User: The target is a cupin domain-containing protein from Actinomycetota.

Target sequence: MLIARTPQSNHAPQDWFTGDVWYEELIVAPEPFSLRMLSVHFAPGARSWWHTHPVEQVIHVTEGTALVQREGELVRAVAAGESVWFEPGVSHWHGAAPGTFMTHLAAQQADAAGETVAWLRPVTDAEYRAA

Starting binder: SSMSEEEFLQDMAEAVARGEPAEETYKRFKNFFRRNRASREERSRMYERVFELADERVAASGGSGSSSSAAARRRAAAR

Computed backbone of the complex, before any changes:
């Protein structure tokens, strides 16, 4: 049993996010396991790049309103208290709605090569505003 | 808390309009909400109100495009 307390905040890499994003690693499973849980914070208008997960990802919104989009579909809003499951290999993004902060938990695992995410391209302002 | 909701909204809008780092702004919201036991609905309303007021303050100072102005300043500061 591991208990994680008072996790440290880290800024998200600017190469993979648009706008102000920071996160805490709430818990990381010890080797040989790969499950990790993060709390990720987005300032208004901030969002991830388009990306895929080799396994799967769950996000659970804890504060504010998220915008999510699966490639080829409309942008959808996700309220605090709601969750999203993302299939492996499907391109998607998530971020804060324009007038709010957004925080979500993220739960994800690595594949056999140790990869958790494949980053594709930025979400343009036009794609973001189509919400 | 001794600060009224309206005083808090105006103080936060001013800080956002001046370009306070987002993480610091978020902490101030969280502290206020905890002290006042704000519901999810109240927190959502207050976020929207602060960013609306901040955009108005930026526009009043001769700026254009409220939310894009704030985003542009944040991106420039991140460089």
């Amino acid at each position: 049993m591991l208990i994680a307390r008072t996790p440290q905040s880290n800024h998200a890499p600017q190469d993979w996010f648009t706008g102000d994003v920071w996160y805490e690693e709430l818990i990381v499973a010890p080797e040989p396991f790969s499950l990790r849980m993060l709390s990720v914070h987005f300032a208004p208008g901030a969002r991830s790049w388009w990306h895929t997960h080799p396994v799967e990802q769950v996000i659970h919104v804890t504060e504010g309103t998220a915008l999510v989009q699966r490639e080829g579909e409309l942008v959808r809003a996700v309220a605090a208290g709601e969750s999203v499951w993302f299939e492996p290999g499907v391109s998607h993004w998530h971020g804060a709605a324009p007038g709010t902060f957004m925080t979500h938990l993220a739960a994800q695992q690595a594949d056999a090569a140790g990869e958790t995410v494949a980053w594709l391209r930025p979400v343009t302002d036009a794609e973001y505003r189509a919400a | 808390s001794s600060m009224s909701e309206e005083e808090f909204l105006q103080d936060m809008a001013e800080a956002v309009a001046r370009g306070e780092p987002a993480e610091e702004t978020y902490k101030r919201f969280k502290n206020f909400f905890r002290r006042n036991r704000a519901s999810r609905e109240e927190r959502s309303r207050m976020y929207e109100r602060v960013f609306e007021l901040a955009d108005e303050r930026v526009a009043a100072s001769g700026g254009s495009g409220s939310s894009s102005s704030a985003a542009a300043r944040r991106r420039a500061a991140a460089r």

Model: All structures and effects here come from comparing computer predictions, not from measurements.

User: The first round makes Arg40Gln+Ser44Gln+Tyr47Phe in the binder's third helix. Arg40 hydrogen-bonds to target Ala80's backbone, Ser44 has no stable partner, and Tyr47 hydrogen-bonds to target Glu63 while touching Thr100 and Phe101. What happens?

Model: Binding is predicted to weaken sharply, with no reliable placement. Losing the tyrosine's hydrogen bond might contribute, but nothing isolates it. The starting binder remains the template.

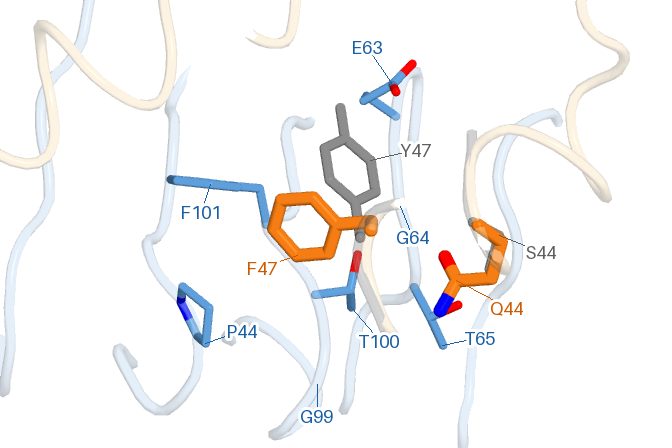
Tyr47Phe and Ser44Gln overlaid on the starting pose near target Glu63, Thr65 and Thr100, with old side chains gray, new ones orange and target residues blue. Dashes in these pictures mark polar contacts in a single prediction; a bond that most other predictions lack is treated as absent in the text.

User: What about Tyr26Met+Arg40Gln+Ser44Gln? Tyr26, in helix two, lies against target Trp22, His41 and Phe101 and hydrogen-bonds to Thr103.

Model: This is predicted to boost binding and becomes the template. Met26 keeps the packing without the hydrogen bond, and Gln40 still bonds to target Ala80. Gln44 touches target Gly64 and hydrogen-bonds to Thr65 and Thr100, so its longer reach plausibly helps.

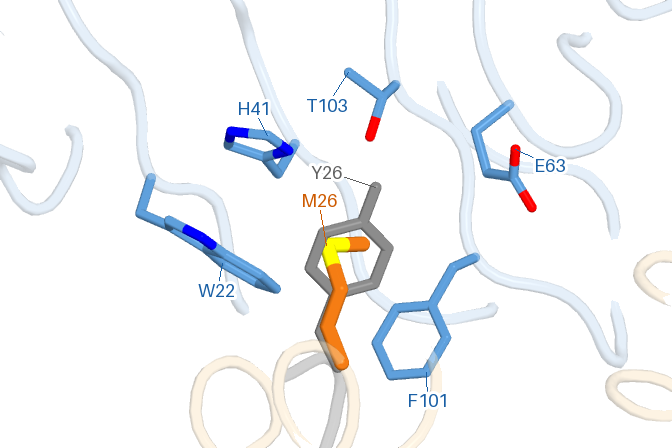
Tyr26Met beside target Trp22, His41, Phe101 and Thr103.

User: And Glu23Ser+Thr25Ile+Phe51Met? Glu23 rests on target Trp22, Thr25 on Phe101, and Phe51 on Pro44, Gly99 and Phe101.

Model: They are predicted to diminish binding greatly and are dropped. No dependable complex emerges, perhaps because serine is too short and methionine lacks a flat ring.

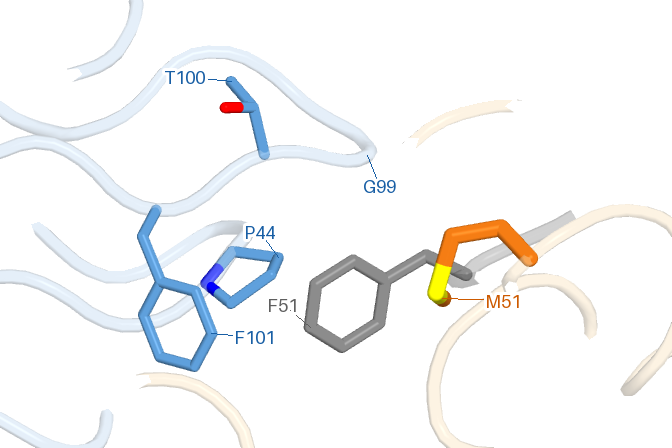
Phe51Met overlaid on the template pose near target Pro44, Gly99 and Phe101.

User: How does Glu23Gly+Arg43Pro fare? Glu23 meets target Trp22, and Arg43 forms a salt bridge with target Glu63.

Model: Predicted binding weakens severely, so the template stays. The placement is uncertain, but both new residues tend to destabilize helices, and proline removes the charge pairing.

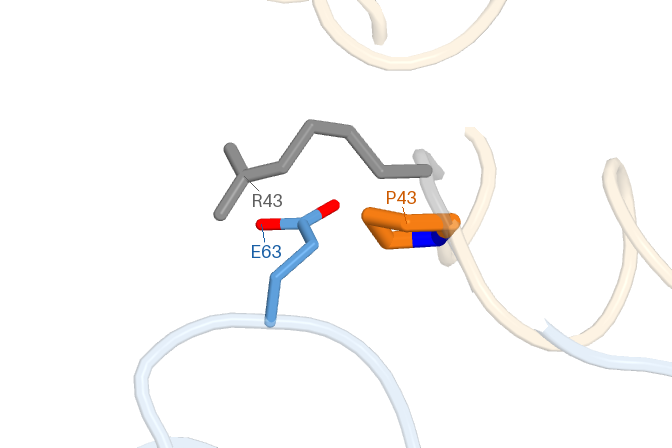
Arg43Pro overlaid on the template pose beside target Glu63.

User: Next is Glu24Ser+Thr25Gln+Met26Tyr. Glu24 has no lasting contact, Thr25 touches target Phe101, and Met26 touches Trp22, His41 and Phe101.

Model: The trio is predicted to strengthen binding and is carried forward. Ser24 stays free, and Gln25 keeps target Phe101. Tyr26 regains its hydrogen bond to target Thr103 and also touches Glu63, which may outweigh some packing lost at binder positions 43, 44 and 51.

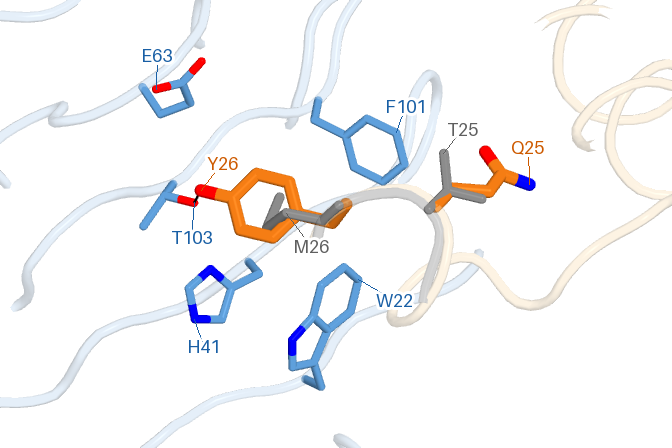
Met26Tyr and Thr25Gln near target Trp22, His41, Phe101 and Thr103.

User: What of Glu41Asp+Tyr47Phe? Glu41 lacks a regular partner, while Tyr47 hydrogen-bonds to target Glu63 and touches Thr100 and Phe101.

Model: A boost in binding is predicted, making this the template. Asp41 stays free, and Phe47 packs against all three residues, suggesting the hydroxyl is dispensable. Gln44 regains target Gly64, while Gln40 loses its packing against Ala80. All the first round's substitutions are now present, so their effect apparently depends on context, in a way the contacts don't explain.

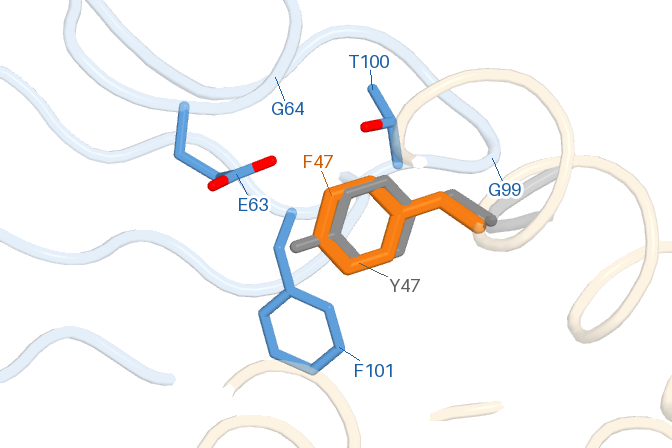
Tyr47Phe beside target Glu63, Thr100 and Phe101.

User: And Phe47Ser+Phe51His+Arg79Tyr? Both rings contact target Thr100 and Phe101, and Arg79, at the binder's tail, grazes target Arg129.

Model: These are predicted to weaken binding drastically and are discarded. No clear arrangement forms, probably because polar replacements strip away hydrophobic packing.

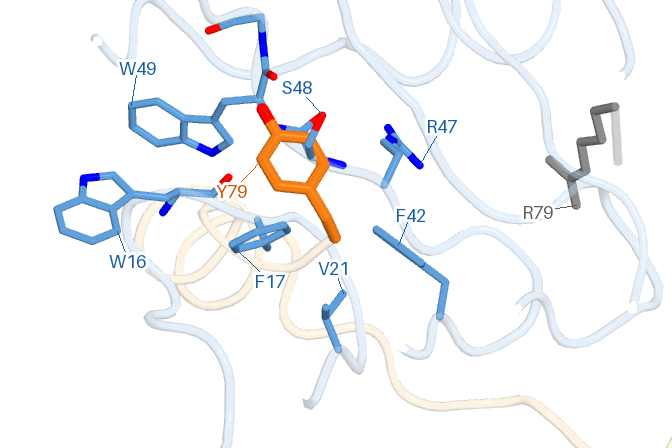
Arg79Tyr overlaid on the template pose near target Trp16, Phe17 and Trp49.

User: What does Phe47Met+Glu48Gln+Arg79Lys do? Phe47 spans target Glu63, Thr100 and Phe101, Glu48 bonds backbone to backbone with Gly99, and Arg79 brushes Arg129.

Model: Predicted binding diminishes markedly, and the template stands. The binder shifts: Gln48 keeps the backbone bond, but Lys79 loses touch, Met47 and Tyr26 lose target Glu63, and Gln44 loses its bond to Thr100. A rigid ring at 47 may brace its neighbors better than flexible methionine.

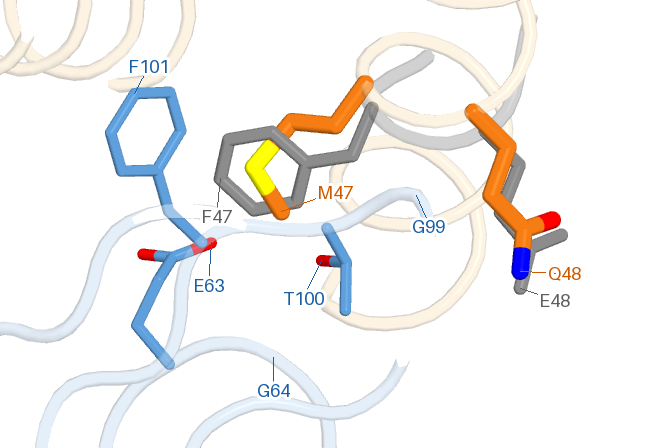
Phe47Met and Glu48Gln near target Glu63, Gly99, Thr100 and Phe101.

User: How about Phe47Tyr+Phe51Met? Phe47 touches target Glu63, Thr100 and Phe101, and Phe51 covers Pro44 and Gly99 through Phe101.

Model: The pair is predicted to weaken binding substantially and is not kept. The binder moves, Tyr47 hydrogen-bonds to target Glu63, and Met51 retains only Pro44. Since earlier templates carried Tyr47, losing the ring at 51 is the likelier cause.

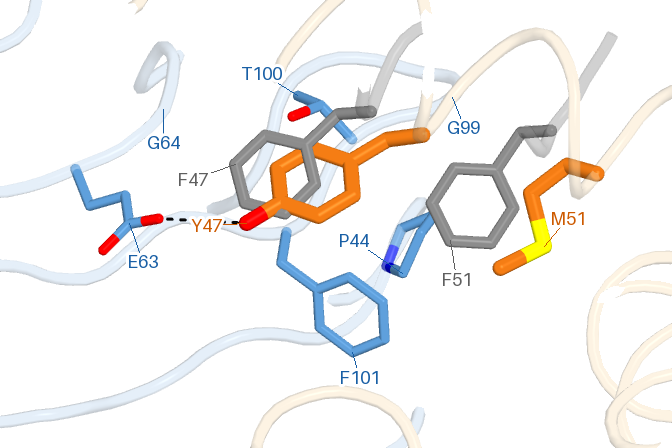
Phe47Tyr and Phe51Met near target Pro44, Glu63 and Phe101.

User: Then comes Glu23Phe+Tyr26Asp+Lys30Trp. Glu23 and Tyr26 share target Trp22, Tyr26 bonds to Thr103, and Lys30 forms a salt bridge with Glu63.

Model: Binding is predicted to diminish steeply, so nothing is adopted. The complex is ill defined. Replacing a ring with an acid near target Glu63, while removing a positive charge, probably suits this patch poorly.

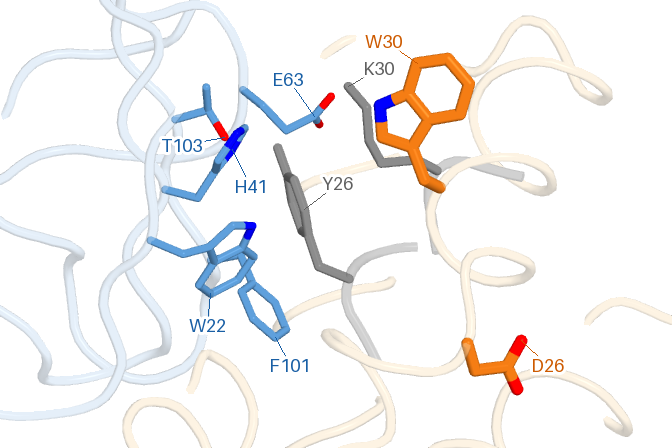
Tyr26Asp and Lys30Trp overlaid on the template pose near target Trp22, Glu63 and Phe101.

User: And Glu23Tyr+Gln44Phe? Glu23 leans on target Trp22, and Gln44 hydrogen-bonds to Thr65 and Thr100.

Model: The prediction is much weaker binding, leaving the template unchanged. No trustworthy placement appears. Phenylalanine cannot make glutamine's hydrogen bonds, and either ring might crowd the interface.

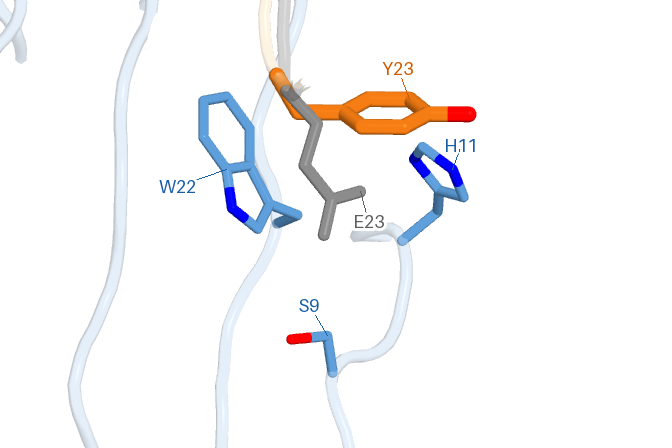
Glu23Tyr overlaid on the template pose near target Ser9, His11 and Trp22.

User: What follows from Ala22Gln+Glu23Val+Ala76His? Ala22 sits against target Asp20, Glu23 against Trp22, and Ala76, in helix four, skims Arg129.

Model: This set is predicted to diminish binding heavily and is set aside. Its position is unresolved. Glutamine may be too large at 22, and valine is less comfortable in helices than glutamate.

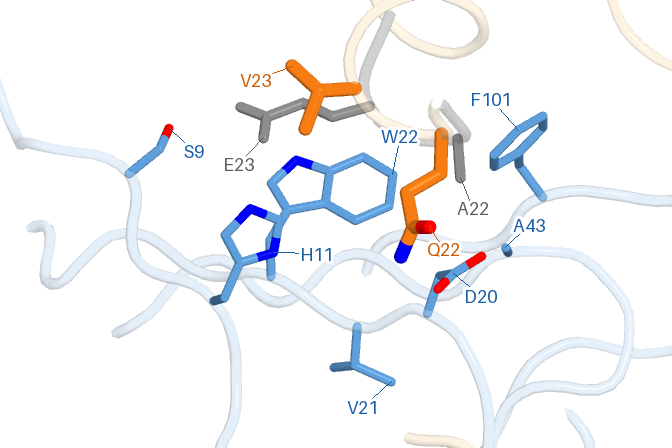
Ala22Gln and Glu23Val overlaid on the template pose near target Asp20 and Trp22.

User: What about Arg43Tyr+Arg73His+Arg74Lys? Arg43 pairs with target Glu63, Arg73 just reaches Gly19, and Arg74 lies against Pro44.

Model: Expect binding to weaken greatly, so the template holds. The docking is unreliable. As with proline at 43, the missing salt bridge is a plausible cause.

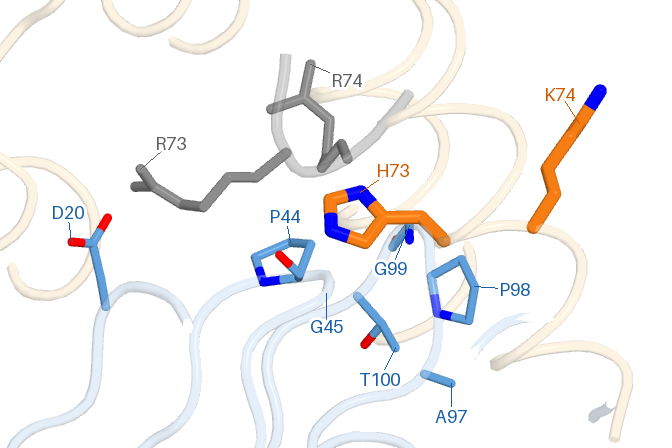
Arg73His and Arg74Lys overlaid on the template pose near target Asp20, Pro44 and Pro98.

User: And Ala22Ile+Ala77Met? Ala22 touches target Asp20, while Ala77 lightly contacts Pro98 and Arg129.

Model: Together they are predicted to diminish binding sharply and are left behind. No convincing complex forms. Both add bulk, again hinting at limited room around binder position 22.

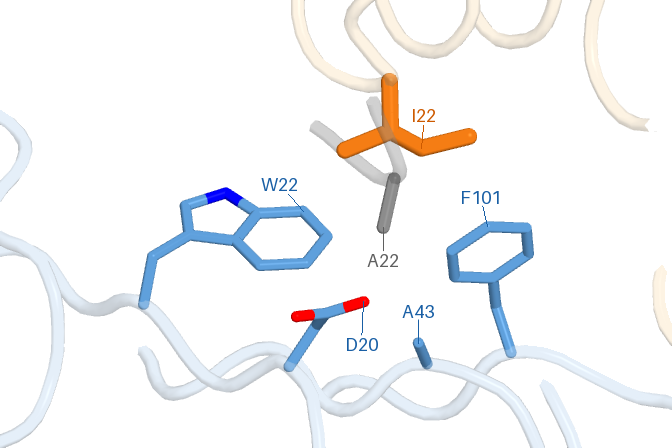
Ala22Ile overlaid on the template pose near target Asp20, Trp22 and Phe101.

User: How does Gln25Met+Gln44Leu+Phe47Arg fare? Gln25 and Phe47 contact target Phe101, and Gln44 bonds to Thr65 and Thr100.

Model: Predicted binding weakens dramatically, and the template is retained. The placement is doubtful, but leucine forfeits the hydrogen bonds, and arginine would put a charge against hydrophobic target Phe101.

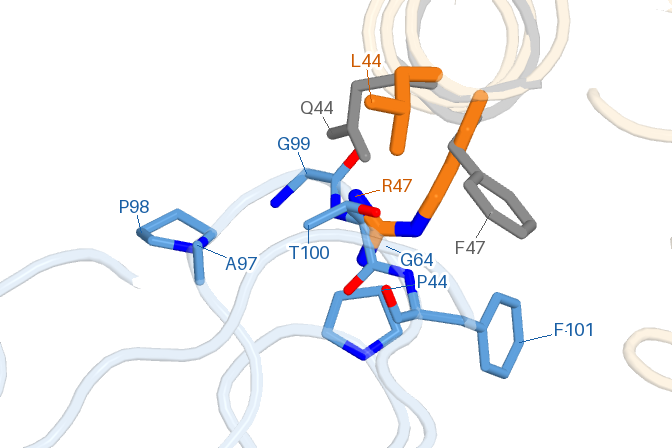
Phe47Arg and Gln44Leu overlaid on the template pose near target Gly64, Thr100 and Phe101.

User: And Phe29Tyr+Gln44Arg+Ala77Leu? Phe29 rests on target Phe101, Gln44 bridges Thr65 and Thr100, and Ala77 grazes Pro98 and Arg129.

Model: They are predicted to weaken binding severely and are dropped. No settled arrangement emerges. Arginine may be too long for glutamine's place, though the other substitutions could matter as much.

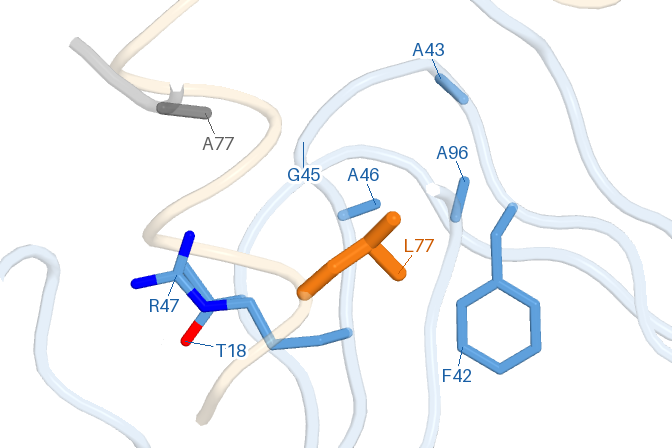
Ala77Leu overlaid on the template pose near target Thr18, Phe42 and Arg47.

User: Which design comes out best, and what does this target want?

Model: The sixth round's design has a confidently modelled interface and is predicted to bind far more strongly than the start. It carries Glu24Ser+Thr25Gln+Arg40Gln+Glu41Asp+Ser44Gln+Tyr47Phe.

Final binder: SSMSEEEFLQDMAEAVARGEPAESQYKRFKNFFRRNRASQDERQRMFERVFELADERVAASGGSGSSSSAAARRRAAAR

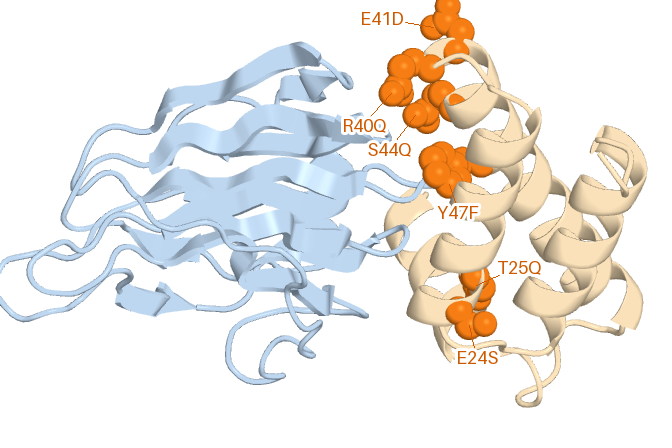
The final complex, with the target pale blue, the binder pale orange and side chains that differ from the start as orange spheres.

The predictions favor aromatic rings around target Phe101, supplied by binder Tyr26, Phe29, Phe47 and Phe51, with Tyr26 also bonding to target Thr103. They favor positive charges at binder positions 30 and 43 facing target Glu63, glutamine at 44 for target Thr65 and Thr100, and a backbone at 48 placed to bond with target Gly99.

They disfavor bulk at binder position 22, replacing Glu23, losing the rings at 47 or 51, and proline or glycine in the contacting helices. Because substitutions always came in groups, each preference is an inference.